The target is a glutathione-dependent formaldehyde-activating enzyme from Alphaproteobacteria: MATTGKCHCGAISWSADGPPEHHAVCHCSDCRRWSGAPMVGWIAWRADRVTINGATARYHSSQHGTREFCGACGTGLFYRNPEVLPGIIDIQSGTLDDPESQPPGAQIMVKERLGWAPGIADLPAFQTYPGVD

The starting binder is an antibody Fv: VH: QVQLQQPGAELVKPGASVKLSCKASGYTFTDHLLNWVKQRPGQGLEWIGNVYPSDGDTNYNEKFKNKATLTVDTSSSTAYMQLSSLTSDDSAFYYCVRDKGYAFDYWGQGTLVTVSA VL: EIVMTQAAPSVPVTPGESVSISCRSSKSLLVHGRFSALNWFLQRPGQSPQLLIYRASNRASGVPDRFSGSGSETAFTLRTSRVEAEDVGVYYCMQTVDQHVTFGSGTKLELK

Modelled complex:
């Protein structure tokens, strides 16, 4: 059974065969800045298990790290670093077609975690918006 | 044996352009990125930018984005840097250097560019 | 931009001495928790820079074992034992953790 996902507009889609190597939530500042999010889920496969449809735009965020995104809608999709993660492609788990099927197993880079991030579960929670539900 | 061959010197006039070459041998040219570094005589090292020979993508130090243009010719395993609108501030040694695995492991011998009226 | 600081512009030495050269970075150079992306170079007079140490502590091919590197995420030391005449020159640190590469200002090793 293949795991699948896509960018917001559908111009880029991906599929992965077999189980992922890992799924983690990253708190590093590079991931936060690039994605515009307080933390980012990364689900990884061996690259030879992944098929990508559509042409991604690329951003070399470091000498050896490359981030890929949809040039039409801006959705962040992939991270590769062949020097540190040989043969691995990291995929933003928010792009999964069924994101509930593959929960993360770990948090990484918690040394850079926003100080308020652990307390999110204690914030007032609304089914939709304050004053509506 | 990994080598990055650069011409030894270029004498150019102010306002002109020069295209510096860096010919790679002893490894698969498209496997590793190349960086360019400036050094004025007797001074420190300053990064200009890099090029990814596999797809031709480049990144520049902001100071040099309107001065330097980095290209590659994969058929000849050669990287190029064009410096435009030359002034005396551009008189320096210019090195090409390979980045393999977070290591600037092989440096060219450098090209001394002299900008003189 | 990551600032690389070499506080000592020169270090006088006598052949046979051991010497340490320091380098600090304004930001962690740690790559994916695995190593610090710090290089050390020696530039001998009239020559291009030569890689001595990469990833903070790994000696480059052909570099004598009297050279060693150590350090944490932001503080690094190059050591050379029993300094020889061929070790004279300028030592630079450099980071490659970021897309924009930066160098330290250099530390000149001089014979007394």
């Amino acid at each position: 059974m293949a795991t699948t996902g896509k960018c917001h507009c559908g111009a880029i889609s991906w599929s992965a065969d077999g189980p992922p190597e890992h799924h983690a939530v990253c708190h590093c500042s590079d991931c936060r800045r690039w994605s515009g999010a307080p933390m980012v889920g990364w689900i990884a496969w061996r690259a030879d298990r992944v098929t990508i449809n559509g042409a991604t735009a690329r951003y070399h965020s470091s000498q050896h790290g490359t981030r890929e995104f949809c040039g039409a809608c801006g959705t962040g999709l992939f991270y590769r670093n062949p020097e540190v993660l040989p043969g691995i492609i990291d995929i933003q788990s928010g792009t999964l077609d069924d994101p509930e099927s593959q929960p993360p197993g770990a948090q990484i880079m918690v040394k850079e975690r926003l100080g308020w991030a652990p307390g999110i579960a204690d914030l007032p929670a609304f089914q939709t918006y304050p004053g509506v539900d | 044996q990994v080598q990055l061959q650069q011409p030894g010197a270029e004498l150019v006039k102010p306002g002109a352009s020069v295209k510096l070459s860096c010919k790679a041998s002893g490894y698969t040219f498209t496997d590793h990125l190349l960086n360019w570094v400036k050094q004025r005589p007797g001074q420190g090292l300053e990064w200009i930018g890099n090029v990814y020979p596999s797809d031709g993508d480049t990144n520049y130090n902001e100071k040099f984005k309107n001065k330097a243009t980095l290209t590659v010719d994969t058929s000849s395993s050669t990287a190029y840097m064009q410096l435009s609108s030359l002034t005396s501030d551009d008189s320096a040694f210019y090195y090409c250097v390979r980045d393999k695995g977070y290591a600037f492991d092989y440096w060219g011998q450098g090209t001394l560019v002299t900008v003189s009226a | 931009e990551i600032v690389m600081t070499q506080a000592a512009p020169s270090v006088p030495v006598t052949p046979g001495e051991s010497v340490s050269i320091s380098c600090r970075s304004s930001k962690s150079l740690l790559v994916h928790g695995r190593f610090s992306a710090l290089n050390w170079f020696l530039q001998r007079p009239g020559q291009s820079p030569q890689l001595l140490i990469y990833r903070a502590s790994n000696r480059a091919s052909g570099v004598p074992d009297r050279f060693s590197g150590s350090g944490s995420e932001t503080a690094f030391t190059l050591r050379t034992s029993r300094v020889e005449a061929e070790d004279v020159g300028v030592y630079y640190c450099m980071q490659t953790v970021d897309q924009h590469v930066t160098f330290g200002s250099g530390t000149k090793l001089e014979l007394k």

The site comprises strand residues R58, Y59, H60 and Y79, loop residues S61 to H64, N81 and E83 to L85, and helix residues S29 and K111. Binder residues are marked VH or VL and numbered sequentially along each chain; unmarked residues are the target's. Every structure and outcome here is computed, not measured. Each design is built on and compared with the reference, the best design so far.

How does VH Y102->W affect the predicted favourability of binding?

Result: It goes down sharply. In CDR-H3, the tyrosine lies against H64, E83 and V84 and hydrogen bonds to N81 and, through its backbone, H64. Tryptophan gives no reliable pose, so poor fit of its larger ring is only a guess.

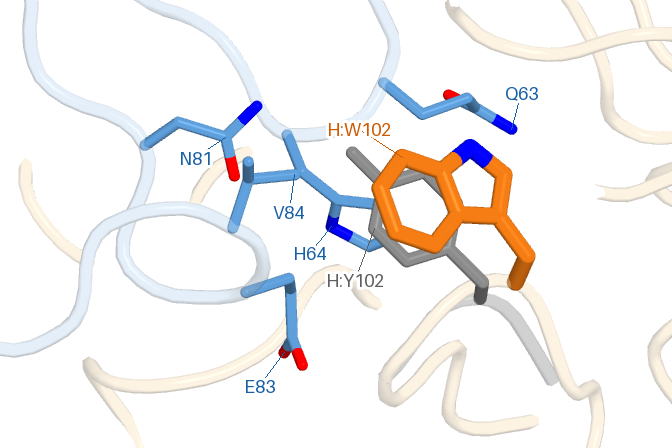
VH Y102->W near Q63, H64, N81, E83 and V84, with the old side chain gray, the new one orange and the target's residues blue. Dashes in these pictures mark polar contacts in a single prediction; the discussion ignores those that don't recur across predictions.

What does VH L33->A do to modelled recognition of the target?

Result: Recognition suffers. This CDR-H1 leucine rests against Q63, which alanine hardly reaches. VH D99 picks up contact with Q63, but VL Q99 loses its backbone hydrogen bond to it. Leucine's bulk probably helps seat this glutamine.

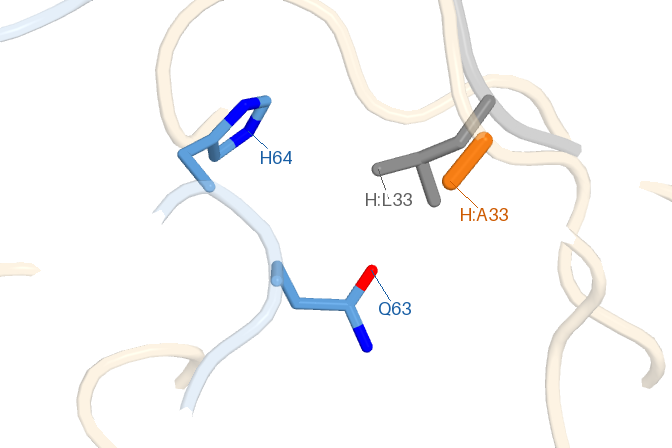
VH L33->A beside Q63 and H64.

What is the predicted binding consequence of VH N59->I?

Result: Improvement. In CDR-H2, asparagine only grazes H60, whereas isoleucine packs against it. VL Q99 trades its S62 contacts for packing on S61, and VH N35 loses a hydrogen bond to Q63. Nonpolar cover for the histidine ring apparently outweighs these losses. This becomes the reference.

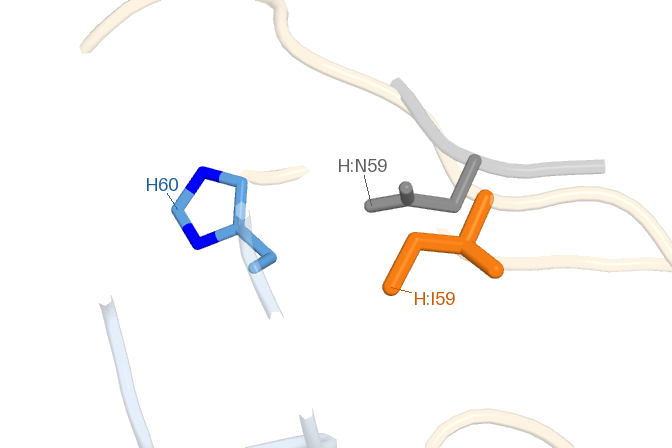
VH N59->I beside H60.

How is the computed favourability of binding affected by VH Y102->S/VL D98->S?

Result: It goes down. VH S102 hydrogen bonds to H64 and E83 but gives up the ring's packing and the N81 bond. In CDR-L3, VL S98 loses a backbone-to-backbone hydrogen bond with Q63. New E83 contacts from VL F35 and VL R55 do not compensate, and either edit could be responsible.

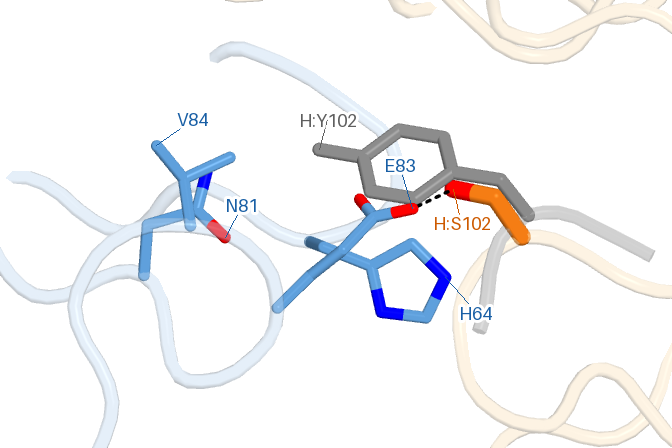
VH Y102->S near H64, N81, E83 and V84.

What effect is VH Y102->K expected to have on recognition?

Result: Recognition suffers badly. Lysine might in principle pair with E83, but no dependable pose emerges. A flexible, charged chain seems a poor substitute for the ring that lies against H64 and E83.

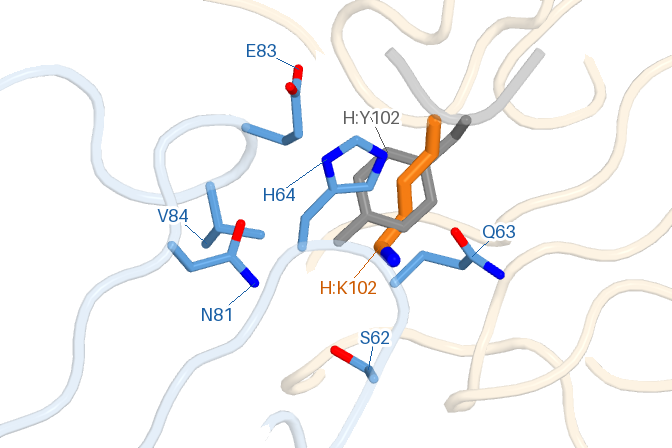
VH Y102->K near H64, N81, E83 and V84.

Which word describes the modelled effect of VH Y102->T on binding?

Result: Decline. Threonine only brushes H64, losing the E83 packing and the N81 bond, although VL R55 gains a salt bridge with E83. Since tryptophan and lysine also fare worse, the position seems to need tyrosine's particular shape and hydroxyl, beyond mere bulk or polarity.

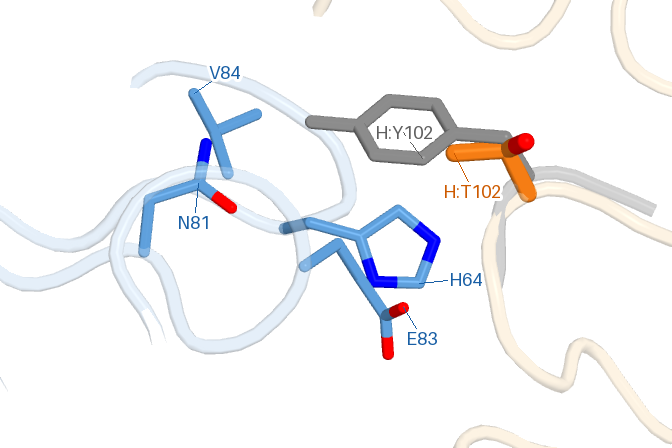
VH Y102->T near H64, N81, E83 and V84.

Where does VH G101->S take the predicted favourability of binding?

Result: It is about unchanged. This CDR-H3 glycine barely meets H64 and E83, while serine hydrogen bonds to E83. The new bond may do little more than replace bonds to water. The reference keeps glycine.

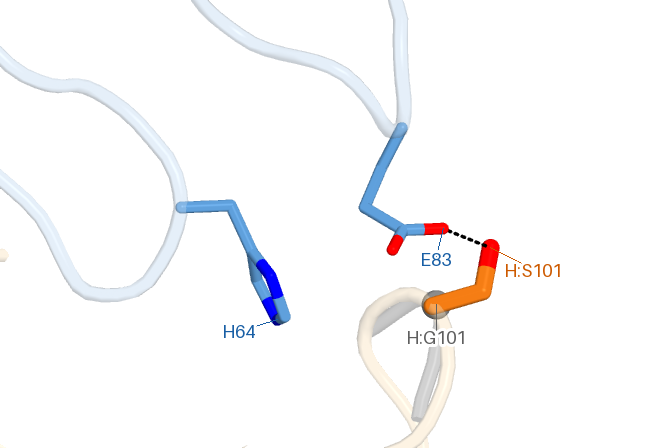
VH G101->S beside H64 and E83.

How does modelled recognition respond to VH Y102->L/VL D98->A?

Result: Recognition suffers greatly. Leucine still packs on H64, as VH L33 now does, but loses E83 and has no hydroxyl for N81. VL A98 drops the backbone bond with Q63. The result fits a preference for tyrosine, though the two edits cannot be separated.

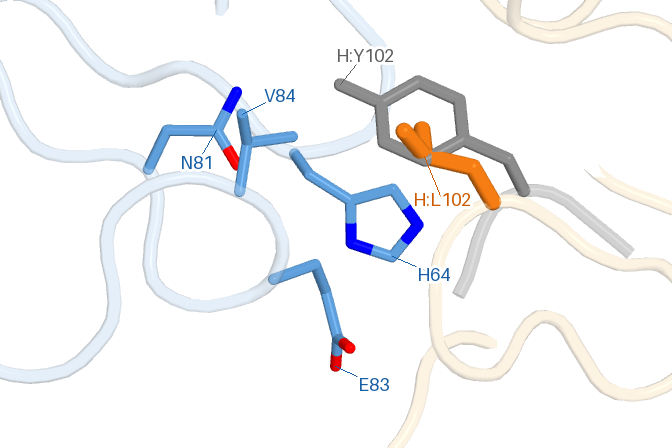
VH Y102->L near H64, N81, E83 and V84.

What verdict sums up the predicted binding consequence of VH L33->H/VH D99->Y?

Result: Decline, and a steep one. In the reference, VH L33 packs on Q63, while VH D99 in CDR-H3 both touches and hydrogen bonds to H64. Two new rings may crowd this loop, but with no trustworthy pose the cause remains open.

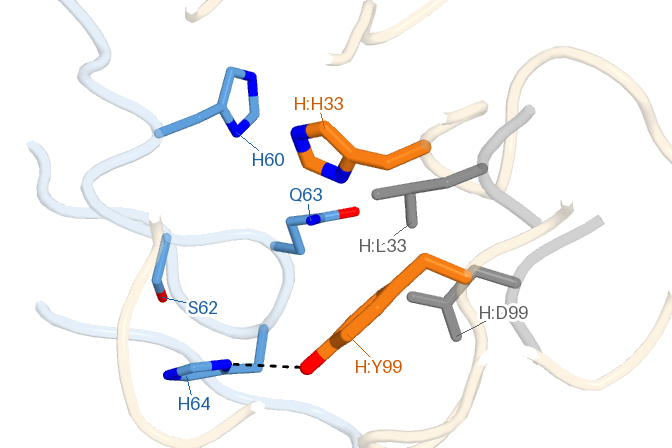
VH L33->H/VH D99->Y near H60, S62, Q63 and H64.

How does VL Q99->R change the computed favourability of binding?

Result: It goes up. Like the glutamine in this CDR-L3 position, arginine hydrogen bonds to the H60 backbone and, through its own backbone, to Q63. It exchanges a hydrogen bond with Y59 and contact with S61 for packing against Y59, and VH L33 gains contact with H64. Arginine's long chain and flat, charged tip plausibly suit the aromatic ring. This becomes the reference.

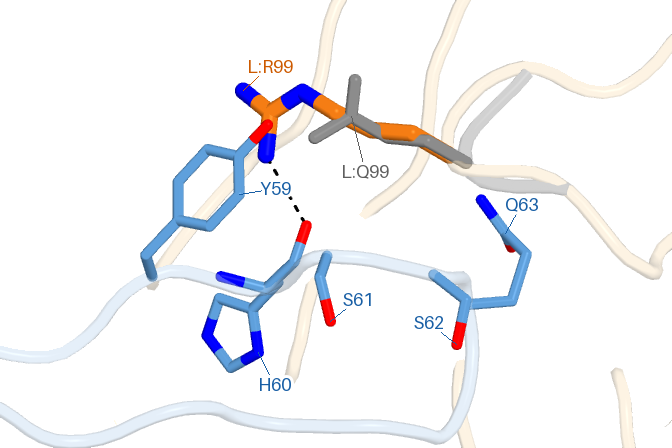
VL Q99->R near Y59, H60, S61 and Q63.

What is the predicted effect of VH L33->K on recognition?

Result: Recognition suffers severely. Lysine hydrogen bonds to the Q63 backbone but surrenders leucine's packing on Q63 and H64. VH Y52 also loses its contact with H60 and its bond to the Q63 backbone. Together with the alanine result, this suggests a need for nonpolar bulk.

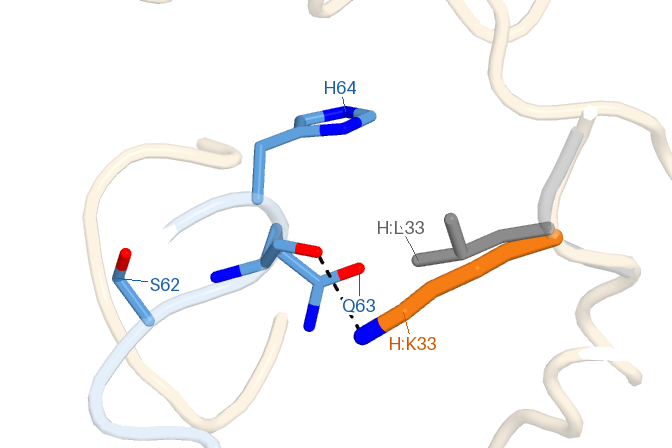
VH L33->K beside S62, Q63 and H64.

How is VL R99->V expected to affect binding?

Result: Decline, by a wide margin. Valine touches H60 and S62 but loses the Y59 packing and both hydrogen bonds. VH Y52 and VH D57 stop packing on H60, while new VH contacts appear at P82 and E83, suggesting a shifted pose. Valine probably lacks the reach and hydrogen-bond donor that glutamine and arginine share.

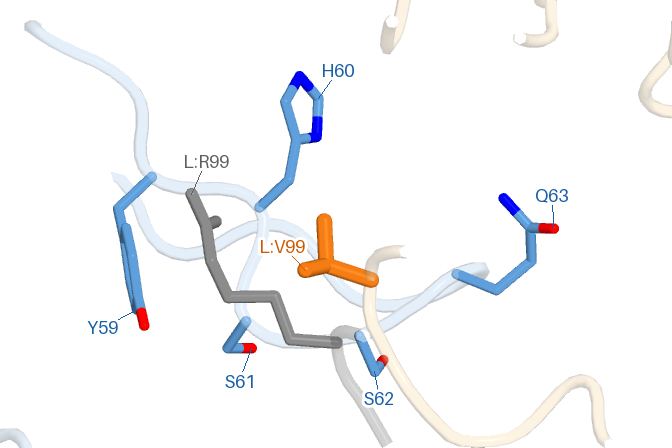
VL R99->V near Y59, H60, S62 and Q63.

What happens to the modelled favourability of binding with VL T96->N/VL D98->F?

Result: It goes up. In CDR-L3, VL N96 is as peripheral to Q63 as the threonine, and VL F98 keeps the backbone bond with Q63. The VH G101 backbone gains a hydrogen bond to E83. These contacts do not clearly explain the gain, and neither edit can be credited alone. This becomes the reference.

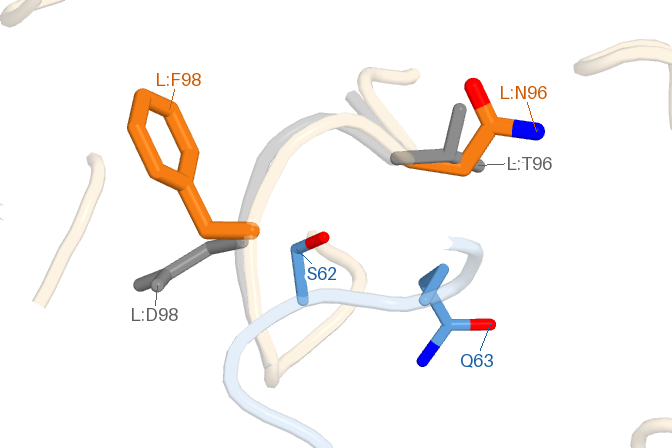
VL T96->N/VL D98->F beside S62 and Q63.

How does predicted recognition fare with VH D57->Q/VL N96->Y?

Result: Recognition suffers heavily. In CDR-H2, glutamine still packs on H60 but exchanges aspartate's R58 salt bridge and H60 hydrogen bond for a bond to the R58 backbone. VL Y96 packs on Q63, and VH Y52 and VH D55 gain contacts, but VH L33 loses H64, VH I59 loses H60 and VH G101 loses E83. Lost charge pairing or tyrosine's bulk could be to blame.

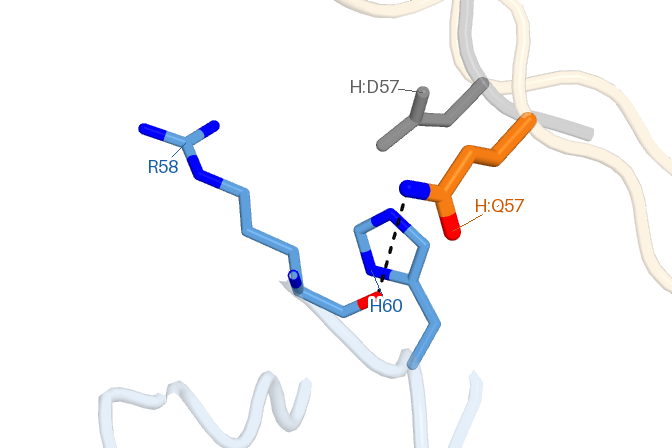
VH D57->Q beside R58 and H60.

The best design carries VH N59->I/VL T96->N/VL D98->F/VL Q99->R. It has a confidently modelled interface and is predicted to bind far better than the start: VH: QVQLQQPGAELVKPGASVKLSCKASGYTFTDHLLNWVKQRPGQGLEWIGNVYPSDGDTIYNEKFKNKATLTVDTSSSTAYMQLSSLTSDDSAFYYCVRDKGYAFDYWGQGTLVTVSA VL: EIVMTQAAPSVPVTPGESVSISCRSSKSLLVHGRFSALNWFLQRPGQSPQLLIYRASNRASGVPDRFSGSGSETAFTLRTSRVEAEDVGVYYCMQNVFRHVTFGSGTKLELK

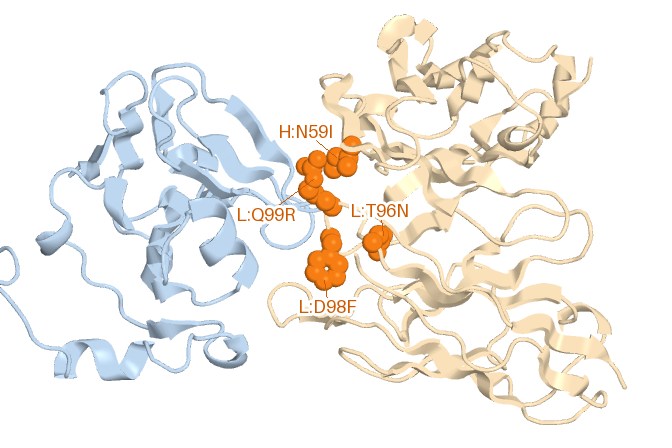
The whole final complex, with the target pale blue, the binder pale orange and side chains that differ from the start as orange spheres.

The predictions favour a binder that closely surrounds the target's R58 to H64 stretch and the nearby N81 to V84 loop. They favour tyrosine at VH 102 for H64, N81 and E83, leucine at VH 33 for Q63 and H64, and isoleucine at VH 59 for H60. At VL 99 they favour a long hydrogen-bond donor, arginine ahead of glutamine, that reaches Y59 and the H60 backbone. VL N96 and VL F98 are supported only as a pair.

The aspartates at VH 57 and VH 99, facing R58 and H64, look worth keeping, though each is changed only alongside another edit. Untested contacts include VH D55 with R58, VH N50 with Q63, VL H32 with Y79, VL H32, VL R34 and VL F35 with V84, and framework VL E73 with K111. The predictions argue against replacing VH Y102, putting a tiny or charged side chain at VH 33, shortening VL 99, and trading close packing for an extra hydrogen bond.